# Side-chain swaps in a minibinder against a HEPN domain-containing protein

The target is a HEPN domain-containing protein.

Target sequence: MSLVRGSRLPDRDLELAAETLDAADYLLKGGYYNDAVSRAYYAMFYAARALLASRDLHPKGHKGLILQFGLEFVKRGFIEESYGRALSHAKERRETVDYNIDAAMSPDEAWIIVSDARDFLDRIDRAFDEMGFEN

Starting binder: MSRVEELNREIDELGEKYFKDEGQRNRFLRVARNTHAPPGMADSKLDAKFKKKGFTPEQRKAAVKIVLLAREVFELENQ

Computed backbone of the complex, before any changes:
Amino acid sequence: MSLVRGSRLPDRDLELAAETLDAADYLLKGGYYNDAVSRAYYAMFYAARALLASRDLHPKGHKGLILQFGLEFVKRGFIEESYGRALSHAKERRETVDYNIDAAMSPDEAWIIVSDARDFLDRIDRAFDEMGFEN
Amino acid sequence: MSRVEELNREIDELGEKYFKDEGQRNRFLRVARNTHAPPGMADSKLDAKFKKKGFTPEQRKAAVKIVLLAREVFELENQ
Repeated sequence: MSLVRGSRLPDRDLELAAETLDAADYLLKGGYYNDAVSRAYYAMFYAARALLASRDLHPKGHKGLILQFGLEFVKRGFIEESYGRALSHAKERRETVDYNIDAAMSPDEAWIIVSDARDFLDRIDRAFDEMGFEN
Repeated sequence: MSRVEELNREIDELGEKYFKDEGQRNRFLRVARNTHAPPGMADSKLDAKFKKKGFTPEQRKAAVKIVLLAREVFELENQ
């Protein structure tokens, strides 16, 4: 494949986000709830990174990404506050299950987080369309 | 009409009645049909999730029912 769109890094992150969310859904259906939550969080992370990169923002680390996302999109009114909270919540829950293997994720909570991740990716896709209108 | 067909028709009818924006409706129904709620998940947990999403009270009632119907379809198709 040629390097036709090498300057558009957000496209790769959006593809990665979608693939990662599909993996989360597969893991959820299989009853692998901890892993499903981890994949759901990473899907949200990649989608948020894509949107930030579209504004030429490249935060360091997970905390930096969530902070910049909140400042650039949520506080400025481009994205509803509930999505920022969903991203933060998924990060906290992923850290809990990765940090403590005995901290088993319930099926209900795993479903909520995977569902929130799908809503989040959908919201990011819509944000790209809306930015086109505003420009 | 099979039970699965009846359930899917009810899902579509609820979606059309309470989610008038076609884009919002199609996105919600896709999620409900592909990300199935676990058995026994309380209606109040589903309602709380949809409240955080900003659904109106009527939309939340419909959404809870849609999620439960979609789970029943999944269970029937995987017996």

All structures and binding outcomes here are computed predictions, and none has been measured in an experiment.

## Helices 2 and 3, facing target D25, S115 and R118

The first mutant, N34W, ranks lower than the starting design. Binder N34, on helix 2, only grazes target D25 and K29, and with tryptophan there the binder cannot be placed reliably on the target. The indole may be too large for the site, though there is no trustworthy pose to check that against. The start remains the running best.

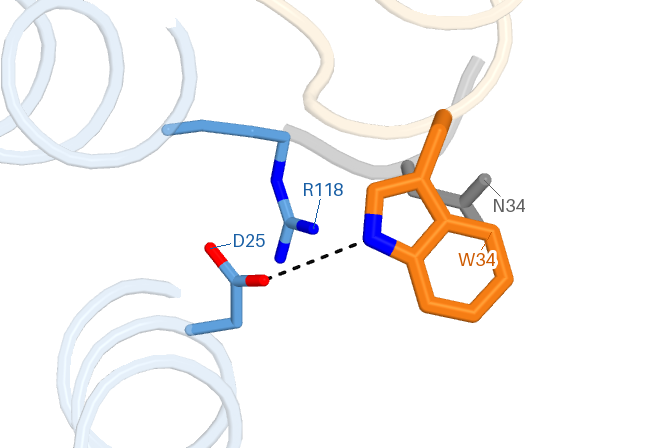
N34W beside target D25 and R118, with the old side chain in gray, the new one in orange and target residues in blue. These views use one predicted model apiece and draw its polar contacts as dashes; the text goes by what most predictions agree on, which may be fewer bonds.

K49H ranks higher and becomes the running best. On binder helix 3, K49 lies against target W111 and S115, hydrogen-bonds to S115 and forms salt bridges with D116 and D119. Histidine gives up those polar links and rests on W111 and I112. Elsewhere, binder K53 gains a salt bridge to target D116, binder V31 reaches S115 and binder F74 reaches K29, while binder P38 and K53 lose their packing against D108 and D119, respectively. With so much shifting, the gain is hard to assign to any one contact.

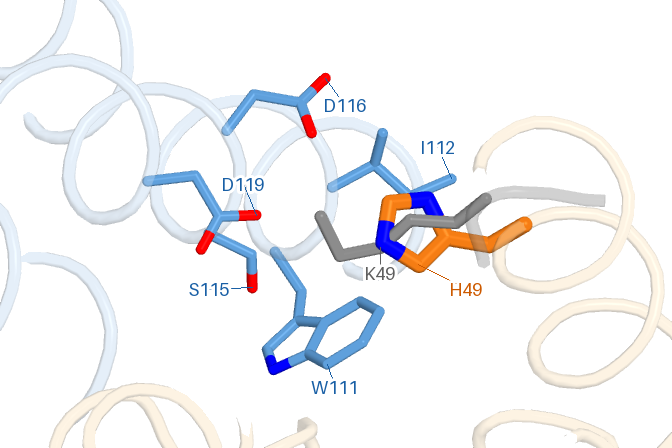
K49H with target W111, I112, S115, D116 and D119.

Added on top of that, V31G is predicted to improve binding greatly and is carried forward. The valine on binder helix 2 presses against target S115 and R118, whereas glycine only brushes R118, and binder T35 also loses its packing against S115. Glycine usually destabilizes a helix, so a plausible reading is that space is tight here and removing the branched side chain lets the binder seat more comfortably.

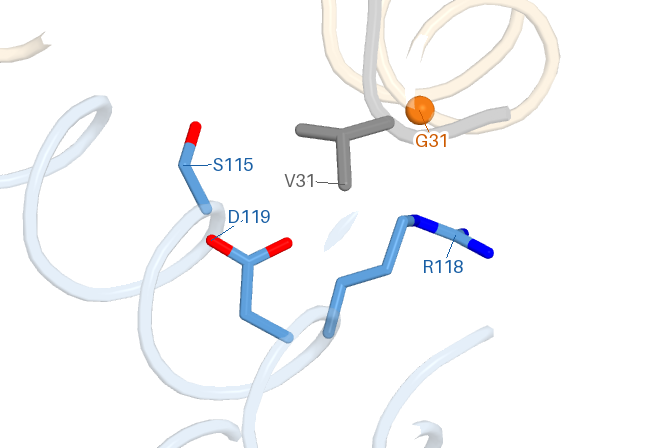
V31G opposite target S115, R118 and D119.

At the same position, G31E ranks far lower than the running best. Glutamate touches target S115 and R118 and hydrogen-bonds to S115, as binder H49 now does too. However, it also brings a negative charge close to target D119. Repulsion and renewed crowding probably outweigh the added bonds, and glycine stays.

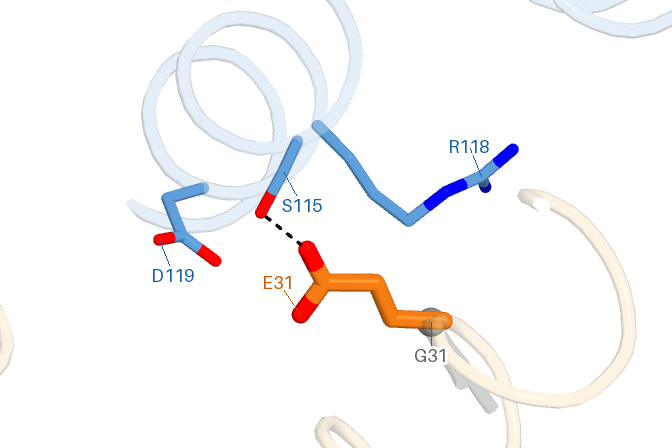
G31E with target S115, R118 and D119.

R27W is predicted to impair binding and is dropped. Binder R27, earlier on helix 2, lies along target D122 and R126, close to the latter's positive charge. Tryptophan removes that like-charge pairing and sits against D119 and D122, but the salt bridge from binder R30 to target D122 disappears. This largely acidic patch seems to suit a flexible cation better than a neutral ring.

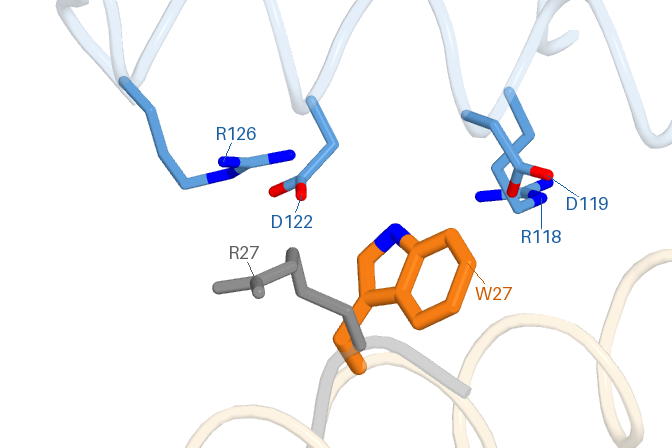
R27W among target R118, D119, D122 and R126.

## The loop and helix 3, around target W111 and D108

The T35N mutant ranks far lower. In the binder's loop, T35 hydrogen-bonds to target D25 and R118, rests on V114 and makes a backbone hydrogen bond with W111. Asparagine keeps the backbone bond and the V114 contact but loses the bonds to D25 and R118, and a new bond from binder H49 to target S115 does not compensate. Both side chains are polar, so the exact placement of threonine's hydroxyl is probably what counts.

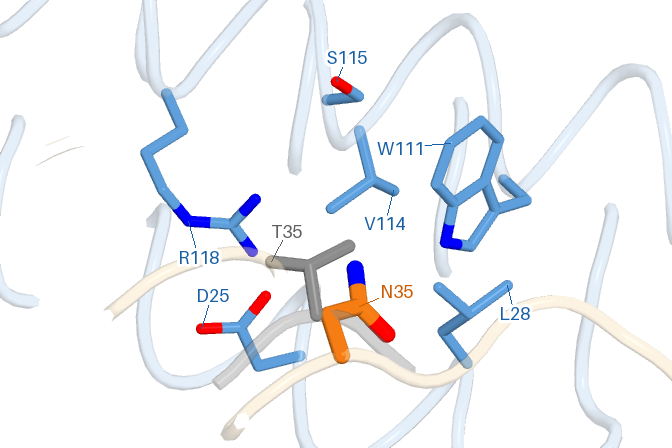
T35N surrounded by target D25, L28, W111, V114, S115 and R118.

With K45Y, predicted binding is badly impaired. Binder K45, on helix 3, both lies against target D108 and forms a salt bridge with it. Tyrosine preserves the contact but cannot supply the charge, which suggests that the ion pair is the valuable part. The lysine is retained.

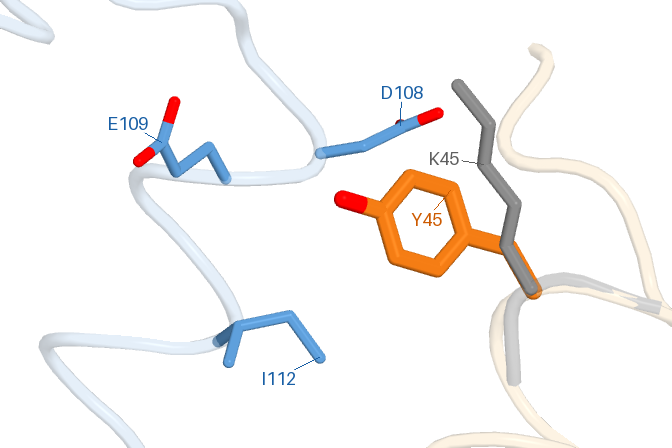
K45Y near target D108, E109 and I112.

A37G also ranks far below the running best. The methyl group of binder A37 sits against target W111, and without it the prediction settles on no dependable binding mode. Glycine may both leave a gap beside the indole and loosen the loop. Trimming a side chain, helpful at binder position 31, does not carry over to this site.

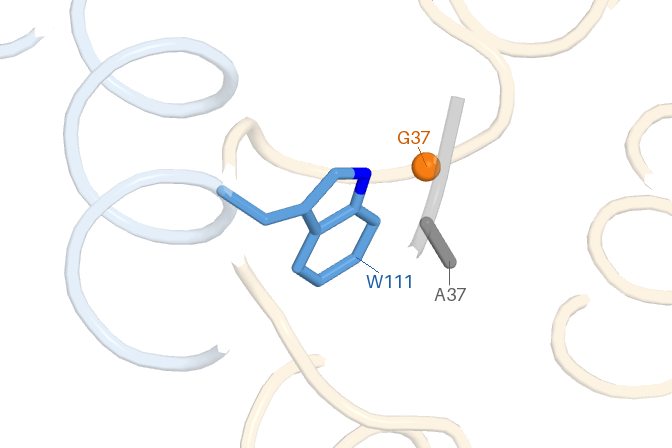
A37G laid onto the earlier design's pose, with target W111.

K52Q leaves the ranking about where it was. Neither lysine nor glutamine at this spot on binder helix 3 keeps a lasting contact with the target, so there is little for the swap to alter. The running best is still K49H+V31G.

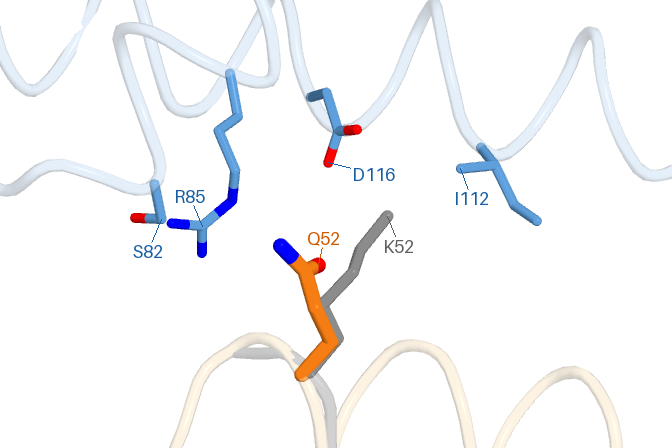
K52Q with target S82, R85, I112 and D116.

## The loop and helix 4, beside target K29

H36I is predicted to improve binding, and it joins the running best. Both histidine and isoleucine at this binder loop position lean on target K29. After the swap, binder P38 picks up a contact with target Y33, while binder R30 loses its salt bridge to target D122. Isoleucine may be a better partner for the hydrocarbon stem of the lysine, or it may nudge the loop toward Y33.

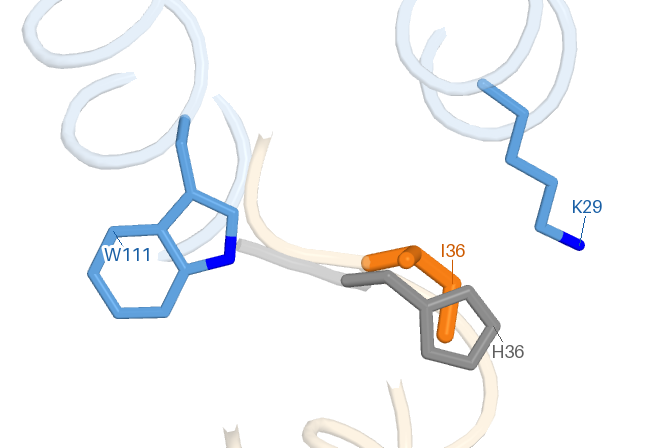
H36I next to target K29 and W111.

F74W makes no clear difference to the ranking and is not kept. From binder helix 4, either aromatic ring lies against target K29, so the larger one seems to add little. The salt bridge between binder R30 and target D122 returns without an evident benefit, a reason not to blame the R27W result on that bridge alone.

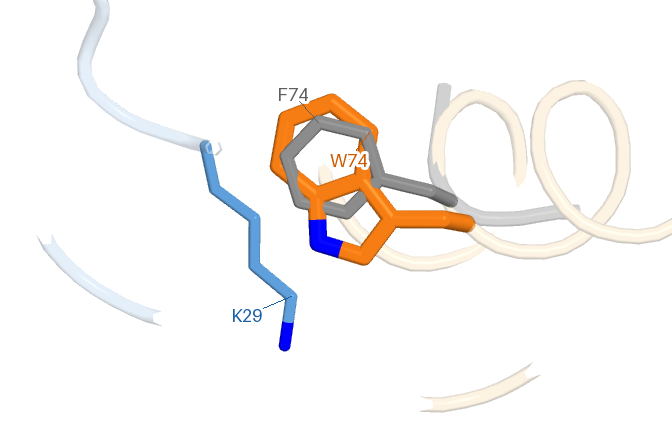
F74W beside target K29.

## The surface around target W111 and R118

The reversal H49K ranks about level with the running best, so histidine stays. Both residues touch target W111, and lysine restores the hydrogen bond to S115 and the salt bridges to D116 and D119. Binder T35 and K53 gain packing against target S115 and D119, respectively, while binder R27 and P38 lose theirs against R126 and Y33. Histidine's earlier advantage is no longer apparent with V31G+H36I in place, which suggests that it depends on the surrounding sequence.

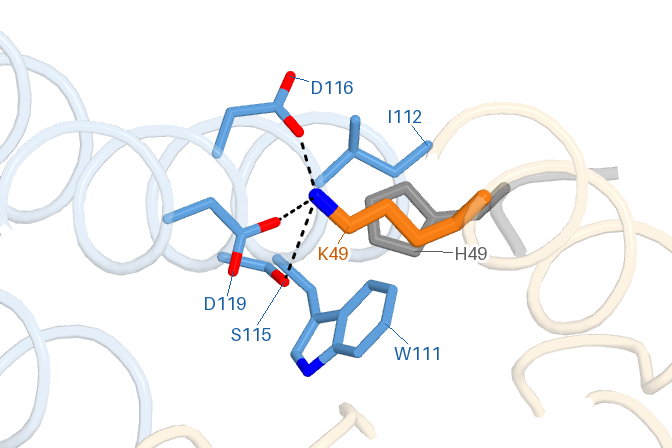
H49K with target W111, I112, S115, D116 and D119.

A37M is predicted to impair binding severely. Where the binder's alanine fits against target W111, methionine yields no reliable complex. A longer hydrophobic side chain often pairs well with tryptophan, but here there is probably no room for it. Together with A37G, this points to a space about the size of a methyl group.

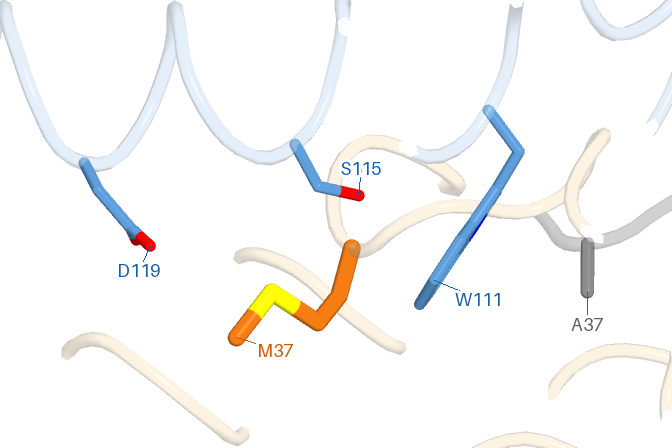
A37M laid onto the earlier design's pose, with target W111, S115 and D119.

For G31S, the ranking is essentially unchanged and glycine is kept. Serine turns the glancing contact with target R118 into firmer packing, and binder T35 regains its contact with target S115. Since valine and glutamate both rank far below glycine, small size looks like the main requirement at binder position 31.

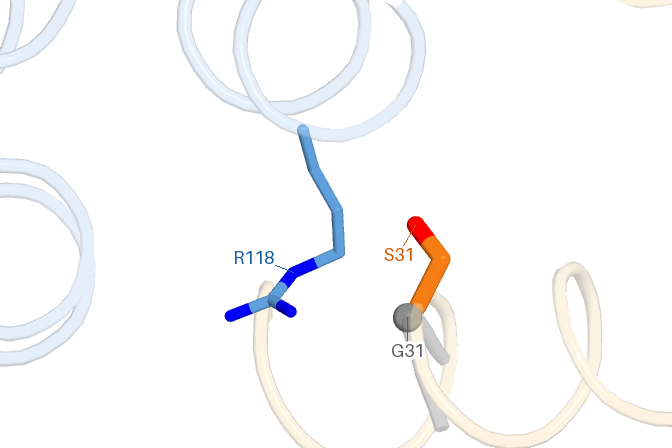
G31S opposite target R118.

P38W ranks far lower. The proline in the binder's loop nestles against target Y33, P107 and W111, whereas the tryptophan mutant has no well-defined placement on the target. Proline is compact and restricts the backbone, so added bulk, a changed loop shape or both could be responsible.

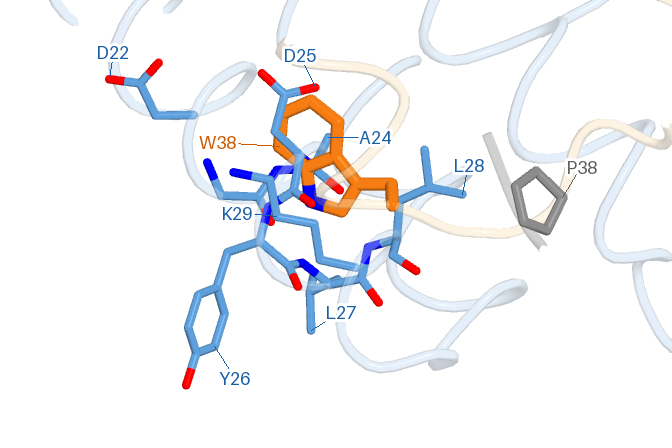
P38W laid onto the earlier design's pose, with target residues D22 through K29.

A large predicted impairment of binding follows from A37Y as well. Alanine's contact with target W111 again gives way to an uncertain arrangement, so no contacts can be assigned to the tyrosine. With glycine apparently too small and both methionine and tyrosine too large, alanine remains at binder position 37.

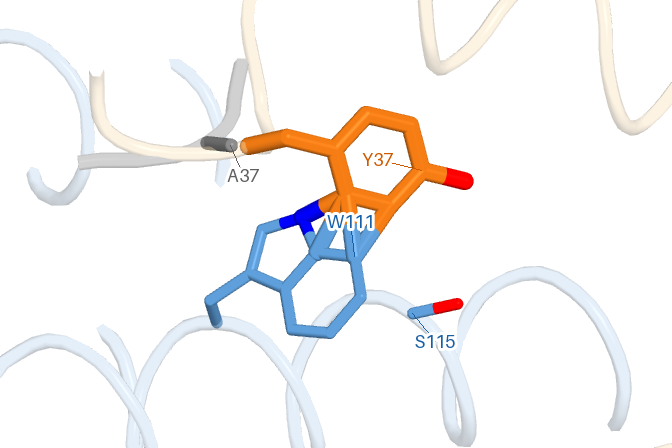
A37Y with target W111 and S115.

F50Y ranks about the same as the running best and is left out. Binder F50, on helix 3, only skims target W111, and tyrosine makes fuller contact with it. Several other binder residues already surround that indole, so a little more coverage may have little to offer.

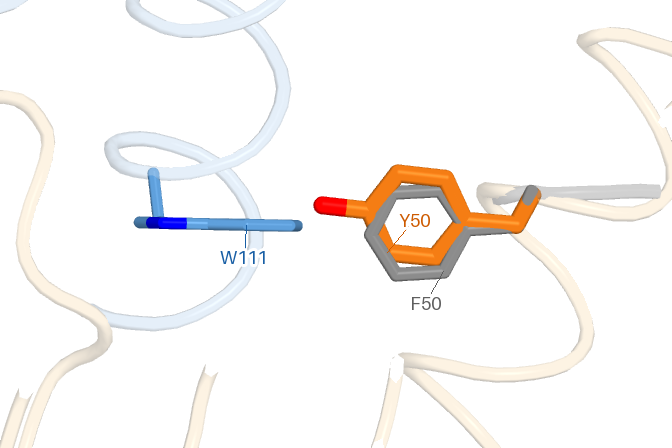
F50Y near target W111.

N34I has no appreciable effect on predicted binding, and asparagine stays. Binder N34 lightly touches target D25, K29 and R118, while isoleucine sits against D25 and R118 and makes a backbone hydrogen bond with K29. These closer contacts do not explain the flat result. Set beside N34W, it suggests that the position accepts a medium-sized side chain more readily than a large ring.

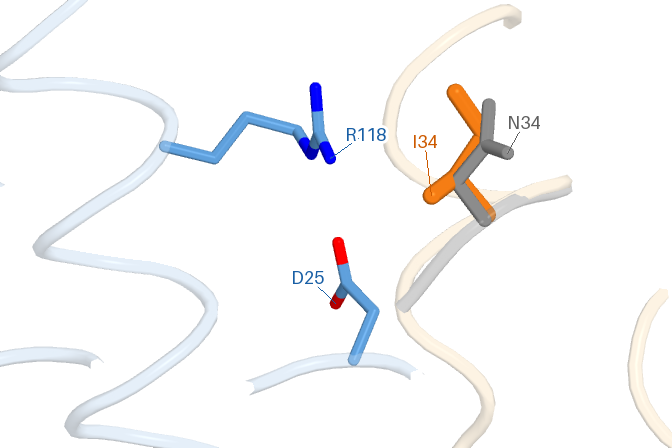
N34I beside target D25 and R118.

## The interface as a whole

The best design overall is K49H+V31G+H36I, which ranks far higher than the start and has a confidently predicted interface.

Final binder: MSRVEELNREIDELGEKYFKDEGQRNRFLRGARNTIAPPGMADSKLDAHFKKKGFTPEQRKAAVKIVLLAREVFELENQ

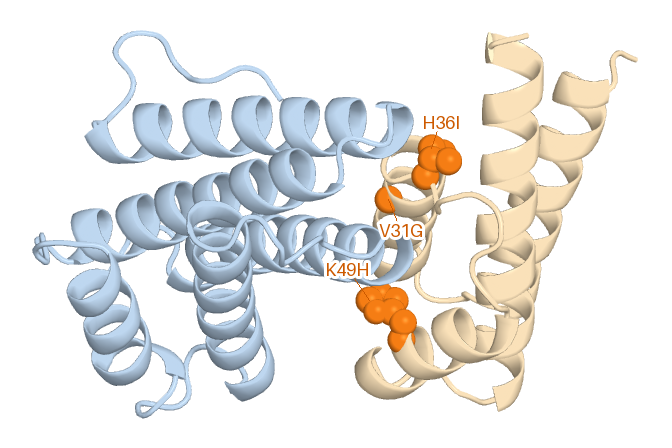
The whole final complex, with the target in pale blue, the binder in pale orange and the side chains that differ from the start as orange spheres.

The predictions favor a binder that closely surrounds target W111, here with binder A37, P38, M41, L46, H49 and V67. Of these, M41, L46 and V67 are never swapped, so their role rests on modelled contacts alone. The loop is especially demanding: it favors threonine at 35 for hydrogen bonds to target D25 and R118, alanine at 37 against W111, and proline at 38. Isoleucine is preferred to histidine at binder position 36, next to target K29.

Around that core, the predictions favor a very small residue, glycine or serine, at binder position 31. They also favor positive side chains facing the target's acids, with binder K45 at target D108 and binder R27 near D122. There is more freedom at binder positions 49 (histidine or lysine in the final background), 34 (asparagine or isoleucine), 50 and 74 (either aromatic tried at each) and 52 (lysine or glutamine).

The things to avoid in the binder are tryptophan at 34 or 38, a smaller or larger residue at 37, valine or glutamate at 31, asparagine at 35, and neutral aromatics in place of the charges at 27 and 45. On this surface, predicted binding appears to depend more on matching size and charge than on adding contacts.